# Binder mutations against a NUDIX domain-containing protein

The target is a NUDIX domain-containing protein from Candidatus Saccharibacteria.

Target sequence: MKEFLPIVDENDNIVDKIDKDKFDKTTGQIYRTVSLILFNLSGDFLIQQRAFSKATFAGKWQNSAVAGHVQINESYLDAIHRETIEEIGLNLRYQDFIEVEKVFIHTKENKRRFMQVFAVKTNFKIEELRIINDEVAEIKIVNFKEFQKMIEESPEDFMDSPEVVLRIVEKARAKIENSYSQAIL

Starting binder sequence: RRARFRRNGSLIEASKDPAGNPVIDIVEPDDSDDDDAPVVAISFDGTVFLITRAGDIEELSLAELLAQA

Predicted complex (target, then binder):
């Protein structure tokens, strides 16, 4: 299947499209990604370890339950909904996804992207998730204290810098708490 | 609005328009193998993170950077 990605300007307006298989990210053309932090009803969240066969960040832990590119003709919300079904088998409602923050990332290799972070709080069990296992070595559910301890003890085991990761999870947790409280009223 | 500044040989640019998203760019990366030069720039929640090859992190306020422009 041919997959096309939107290319955006610095204001996140679509200005072009590109075939994903031909995309040289070192050109600095800005693409869109999504990620999901998945909370259970206790407020613990899913982390996953990348398969050791992966070309990049093999065996590293990530705080996102789901991550992927936004395709042409998709919103950020469309993309996270699709990726959540594809990667973990959860078919959630669009209103279940809480927007946490849109992050901009620029690496020394001149790779530039927006990443829209979403959070969801829902009832799930690990054994009920449909995981495409050729990309995932292990899954854990952790609370914030456990996650913080894992990062402090072995920061090299994680994809992103510990301070950025902790800030993202903290904001996601706060957004989920505010949304859940308002929904009860 | 744009602000440019140097960090250990790298030229960094922060920008935000009134309706746009904040962006942080490594405009001129330092070509040396200096462990203190930024290798990743991230804009999140009004904070700019500059991350070195050594893993050190500098946090900057986006609002303060743009106010200096």
């Amino acid at each position: 299947m041919k997959e096309f990605l939107p290319i955006v300007d610095e204001n996140d307006n679509i200005v072009d499209k590109i075939d994903k298989d031909k995309f040289d990210k070192t050109t600095g053309q800005i693409y869109r990604t999504v990620s999901l932090i998945l909370f259970n009803l206790s407020g613990d969240f899913l982390i996953q370890q990348r398969a050791f066969s992966k070309a990049t960040f093999a065996g590293k832990w990530q705080n996102s339950a789901v991550a992927g590119h936004v395709q042409i003709n998709e919103s950020y919300l469309d993309a996270i909904h699709r990726e959540t079904i594809e990667e973990i088998g959860l078919n959630l409602r669009y209103q279940d996804f809480i927007e946490v923050e849109k992050v901009f990332i620029h690496t020394k290799e001149n790779k530039r992207r927006f990443m829209q972070v979403f959070a969801v709080k829902t009832n799930f069990k690990i054994e009920e998730l449909r995981i495409i296992n050729d990309e995932v070595a292990e899954i854990k559910i952790v609370n914030f204290k456990e996650f913080q301890k894992m990062i402090e003890e072995s920061p090299e085991d994680f994809m992103d810098s510990p301070e950025v990761v902790l800030r993202i999870v903290e904001k996601a947790r706060a957004k989920i708490e505010n949304s859940y409280s308002q929904a009860i009223l | 609005r744009r602000a440019r500044f140097r960090r250990n040989g790298s030229l960094i640019e922060a920008s935000k328009d009134p309706a746009g998203n904040p962006v942080i760019d490594i405009v001129e990366p330092d070509d040396s193998d200096d462990d203190d030069a930024p290798v990743v720039a991230i804009s999140f929640d009004g904070t700019v993170f500059l991350i070195t090859r050594a893993g050190d992190i500098e946090e900057l306020s986006l609002a303060e950077l743009l106010a200096q422009a």

All structures and binding changes described here are computational predictions, not experimental observations.

## The hydrophobic patch

Round 1. Is the binder mutation F44H an upgrade on the starting design?

Result: No, it is a predicted downgrade. F44, on binder strand 4, lies against target E101, V103, R167, I168 and K171, whereas the histidine variant cannot be placed reliably. A smaller, more polar ring probably suits these aliphatic side chains less well. The start remains the parent, the best design so far, on which each round builds.

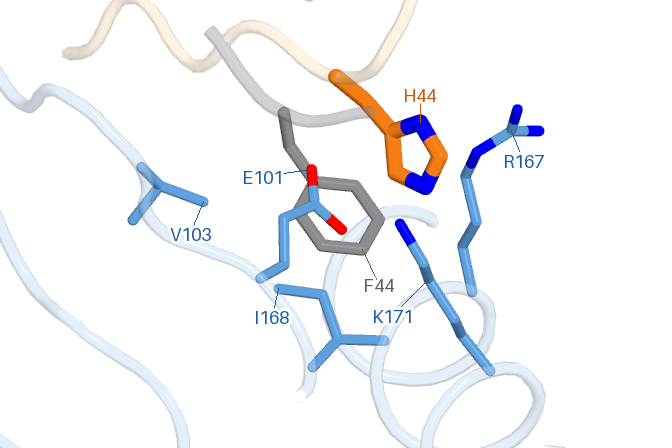
F44H beside target E101, V103, R167, I168 and K171, with the old side chain gray, the new one orange and target residues blue. Each close-up shows one of several predicted models, with close polar atoms joined by dashes; a bond that most other predictions lack is treated as absent in the text.

Round 2. Can I42S be regarded as beneficial for engaging the target?

Result: No, it is predicted to be detrimental. Binder I42, on the same face of strand 4, touches target I105 and V164. With serine, no convincing complex emerges, plausibly because a small hydroxyl-bearing side chain cannot cover that nonpolar pair. The parent stays.

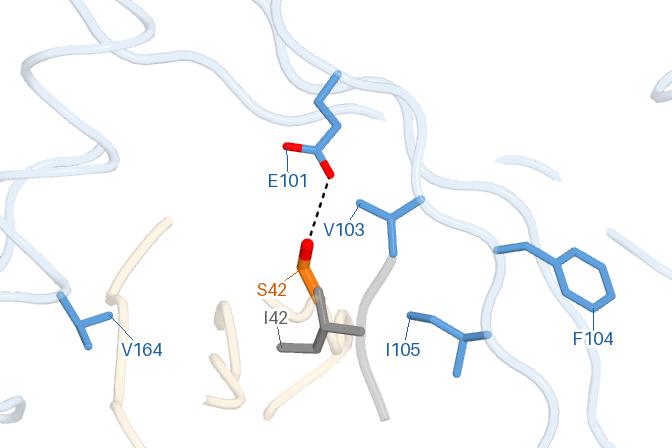
I42S with target E101, V103, F104, I105 and V164.

## The paired strand and its flanks

Round 3. Might the variant with D30A and E59D be expected to bind more poorly?

Result: Yes, poorer binding is expected. In the parent, loop residue D30 has a backbone hydrogen bond with target K108, and E59 on strand 6 forms a salt bridge with target R167, close to the like-charged E163. The variant's placement is uncertain. Aspartate may be too short for the bridge, but the two mutations cannot be separated, and neither is kept.

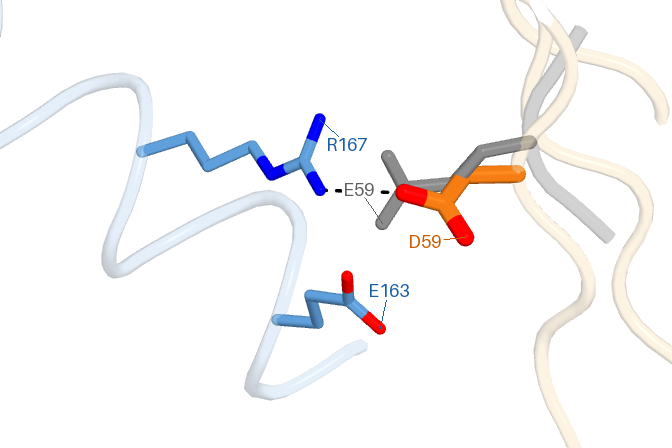
E59D with target E163 and R167.

Round 4. What is the predicted effect of S43A with I57V on binding?

Result: Positive. Binder position 43 keeps its main-chain hydrogen bond with target F104, which needs no serine hydroxyl. On strand 6, I57 touches target S161 and E163, while the shorter V57 reaches only E163. Binder F44 also loses contact with target K171. These contacts do not explain the gain, but the double mutant becomes the parent.

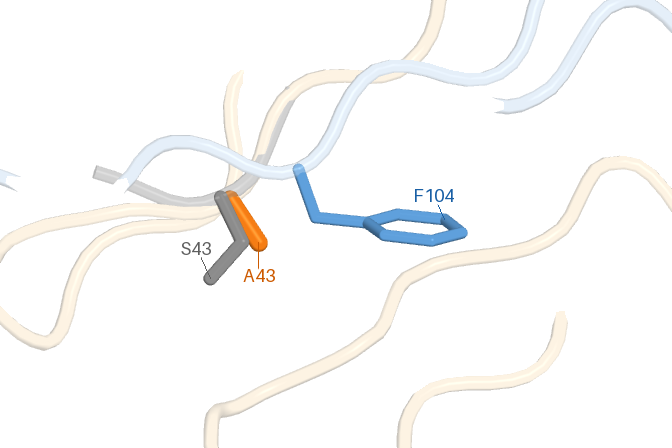
S43A with target F104.

## Around the target's E10 and N11 loop

Round 5. Is the variant with D17T and I24V predicted to bind more strongly?

Result: No, it is predicted to bind far more weakly. Binder D17 on strand 2 rests against target N11 and hydrogen-bonds to it, while I24 on strand 3 only grazes target F104 and H106. The variant has no dependable bound arrangement. Disturbing the N11 bond is a plausible cause, though this round alone cannot show it. The parent is unchanged.

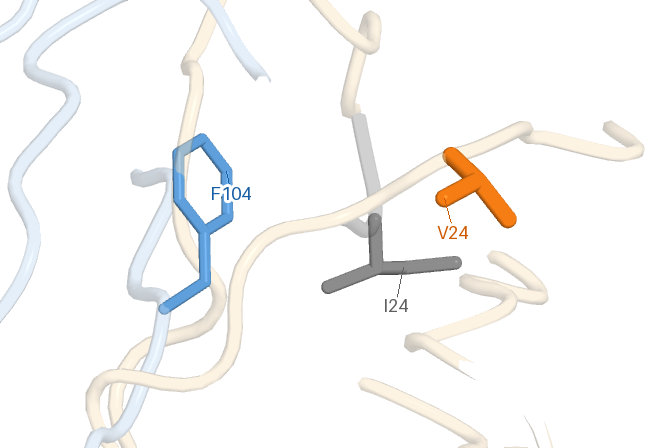
I24V near target F104, with the variant overlaid on the parent's pose.

Round 6. Is D17P with V23L an upgrade?

Result: No, it is a large predicted downgrade. Binder D17 again gives up its carboxylate beside target N11, and V23, which sits against target E10 and F104, grows larger. No reliable complex is found. Proline lacks a backbone NH and may distort strand 2, and leucine may crowd the site. Both are dropped.

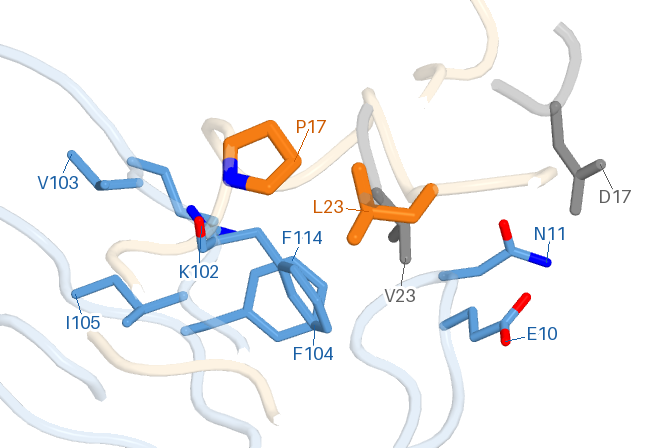
V23L and D17P overlaid on the parent's pose, with target residues including E10, N11, F104 and F114.

Round 7. Can R2E, I24L and E59Q together be regarded as beneficial?

Result: No, they are computed to be highly detrimental. The parent's R2, on strand 1, pairs with target E10, and its E59 with target R167; I24 makes only glancing contact. The variant cannot be positioned with confidence. R2E would set two negative charges together and E59Q would neutralize the other salt bridge, so electrostatics is a likely cause, although leucine may contribute. None is kept.

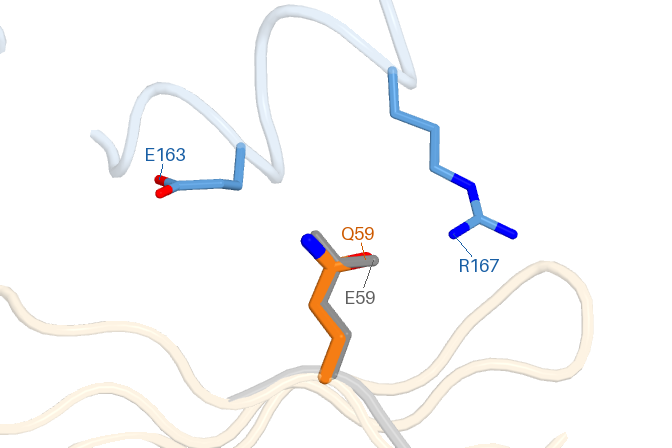
E59Q with target E163 and R167.

## Along the target's F104 to K108 stretch

Round 8. Might I24V alone be expected to give poorer binding?

Result: No, it is expected to bind better, and it joins the parent. Valine brushes target F104 and H106 as lightly as isoleucine does, so the contacts offer no explanation. The outcome does point to D17T as the likely source of the loss in round 5.

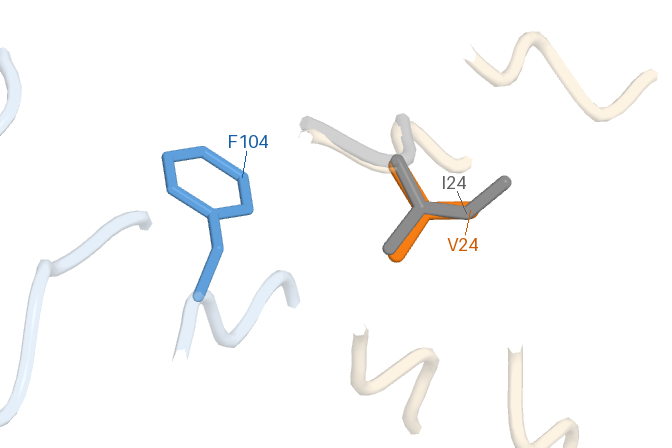
I24V with target F104.

Round 9. What is the modelled effect of P29D on binding?

Result: Neutral. Binder loop residue P29 leans on target K108. Aspartate keeps that contact and adds a salt bridge, but neighboring D30 loses its backbone hydrogen bond with K108. The changes may offset each other, or a charge pair between loops may be worth little. The parent retains proline.

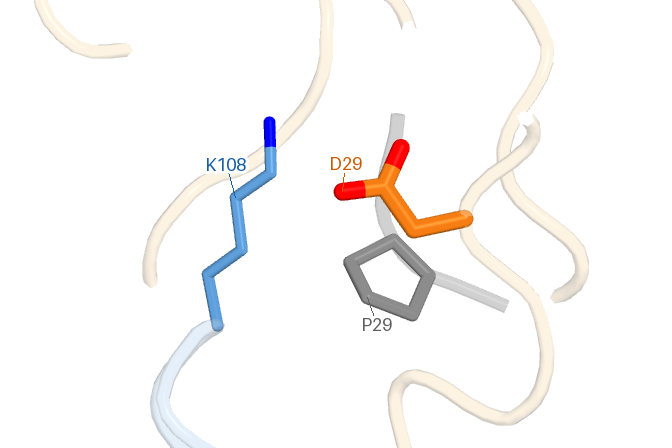
P29D with target K108.

Round 10. Is the D25N variant predicted to bind more strongly?

Result: Yes, stronger binding is predicted. Binder D25 on strand 3 has a salt bridge with target R112 and a hydrogen bond to H106, but lies near the negative E10. N25 hydrogen-bonds to all three and still rests on H106, which binder I26 now lies against too. The neutral amide, both donor and acceptor, appears to remove a repulsion while serving partners of either charge. D25N is carried forward.

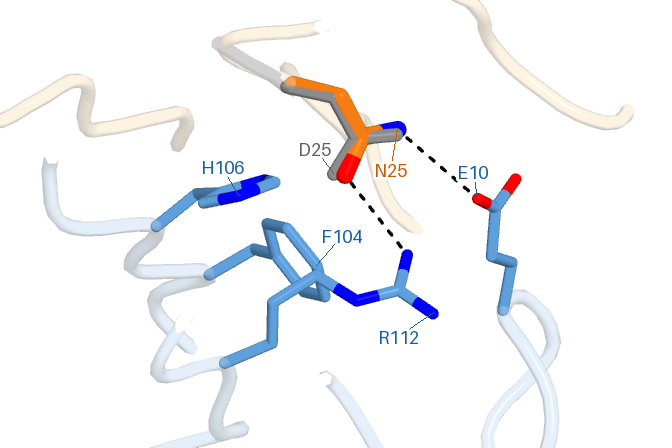
D25N with target E10, F104, H106 and R112.

Round 11. Is V40E an upgrade?

Result: No, the prediction is more of a sidegrade. Binder V40 on strand 4 skims target I105, H106 and T107. Glutamate makes fuller contact with I105, while binder S32 loses a backbone hydrogen bond with target K108. The position seems peripheral enough to tolerate a charge. The parent stays.

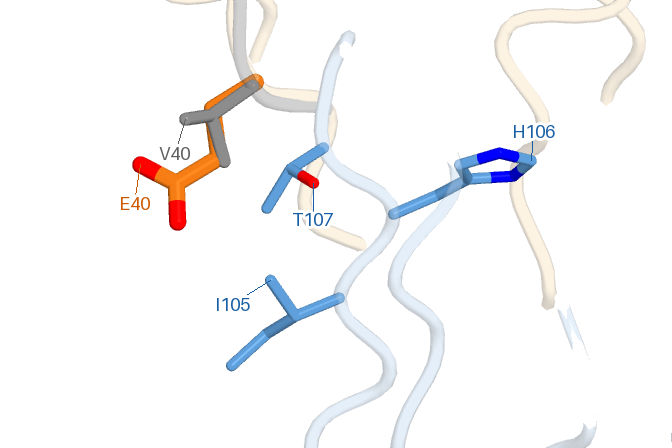
V40E with target I105, H106 and T107.

Round 12. Can N21W, D31Y and A41F together be regarded as beneficial?

Result: No, they are predicted to be detrimental. Binder N21 on strand 3 hardly reaches target K102, whereas tryptophan lies against both D12 and K102. Binder position 31 still only grazes target K108, and position 41 keeps its main-chain bond with target H106.

Elsewhere, binder V24 gains a backbone hydrogen bond with H106, and binder I51 gains contact with target S161. However, binder N25 loses its hydrogen bond and packing with H106, and binder D17 its packing with target N11. The added bulk may displace useful contacts, though no single mutation can be blamed. All are dropped.

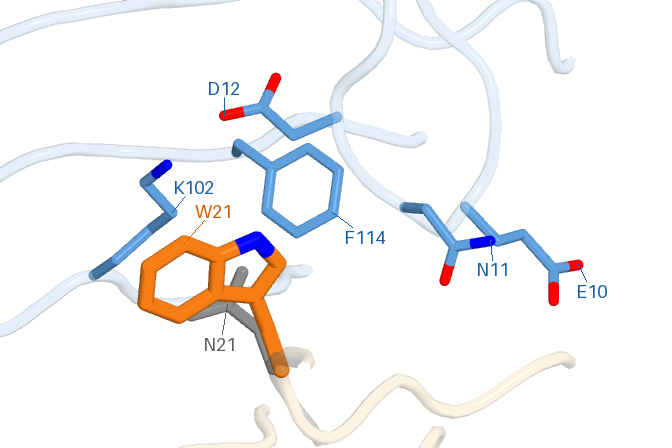
N21W with target E10, N11, D12, K102 and F114.

Round 13. Might D31A with A41M be expected to give poorer binding?

Result: Yes, far poorer binding is expected. Binder M41 keeps the main-chain bond with target H106 and adds packing there, while A31 has no lasting target contact. Binder D30 and S32 lose their backbone bonds with target K108. This round and the previous one both enlarge A41 and remove D31, so crowding between the paired strands or loss of the loop's charge could be responsible. The parent stays.

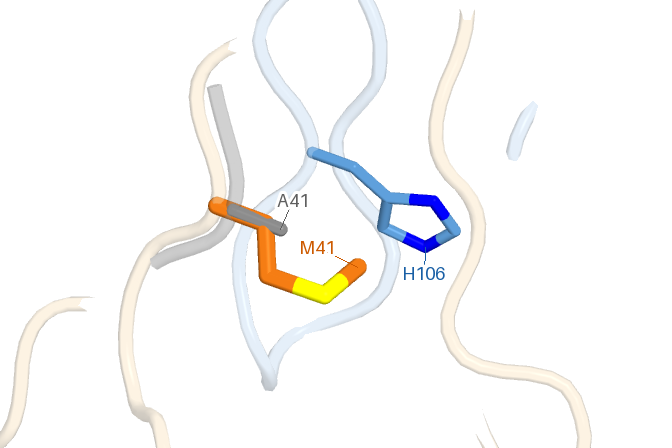
A41M with target H106.

Round 14. What is the computed effect of P22V, D30N and V40E on binding?

Result: Positive. On strand 3, P22 grazes target F104, and V22 also brushes F114. Binder E40 now rests against target T107. Binder N21 gains hydrogen bonds to target K102 and the N11 backbone, and binder F44 regains target K171 while losing V164. Binder positions 30 and 32 give up their backbone bonds with target K108, which thus seem dispensable, and binder R53 no longer sits near that like charge.

Valine may regularize the strand and so position N21. V40E alone is neutral, suggesting that the gain needs at least one of its companions. All three enter the parent.

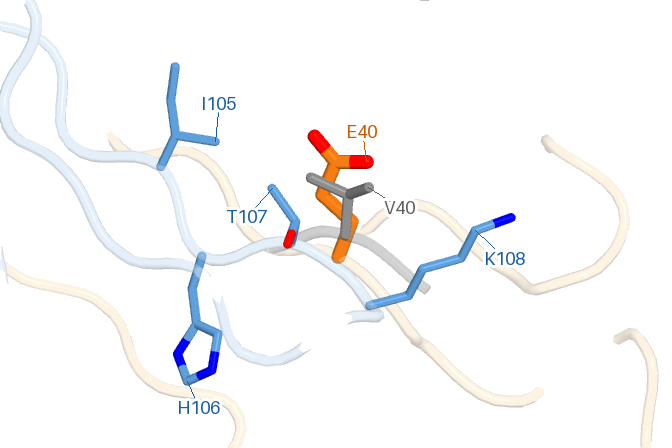
V40E with target I105, H106, T107 and K108.

## The target helix at E163

Round 15. Is the V57S variant predicted to bind more strongly?

Result: No, much weaker binding is predicted. Binder V57 lies against target E163, and the serine variant yields no trustworthy complex. Isoleucine and valine both make this contact, so a branched nonpolar side chain may be needed to cover the glutamate's carbon chain or to steady strand 6. Valine stays.

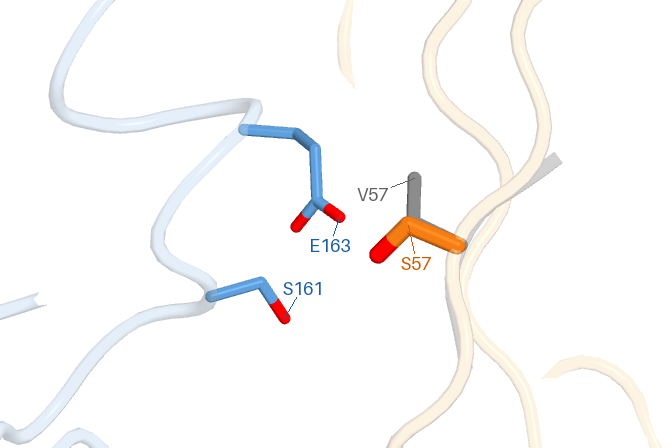
V57S near target S161 and E163, with the variant overlaid on the parent's pose.

## The whole interface

The best design is that of round 14, predicted to bind far better than the start. It carries P22V, I24V, D25N, D30N, V40E, S43A and I57V.

Final binder sequence: RRARFRRNGSLIEASKDPAGNVVVNIVEPNDSDDDDAPVEAIAFDGTVFLITRAGDVEELSLAELLAQA

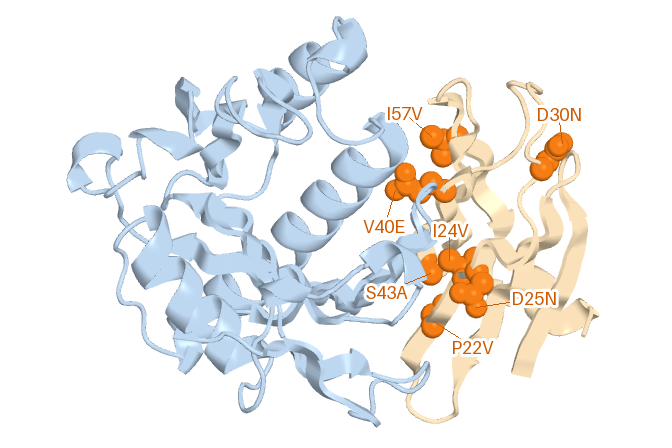
The final complex, with the target pale blue, the binder pale orange and side chains that differ from the start as orange spheres.

The predictions favor a binder strand whose positions 39, 41 and 43 pair through the main chain with target K108, H106 and F104, with alanine at 41 and 43. Nonpolar binder residues carry the packing: I42 against target I105 and V164, F44 against V103 and the helix, and V57 against E163.

Around this center, they favor a neutral amide at binder position 25, between target E10 and R112, and valine at 24. They also support retaining binder D17 beside target N11 and the salt bridges from binder R2 to target E10 and binder E59 to target R167, although that evidence, like the case for V22, comes from combined mutations.

They disfavor polar replacements such as histidine at binder position 44 or serine at 42 and 57, and combinations that enlarge A41 while removing D31. An extra salt bridge from binder position 29 to target K108 brings no predicted gain.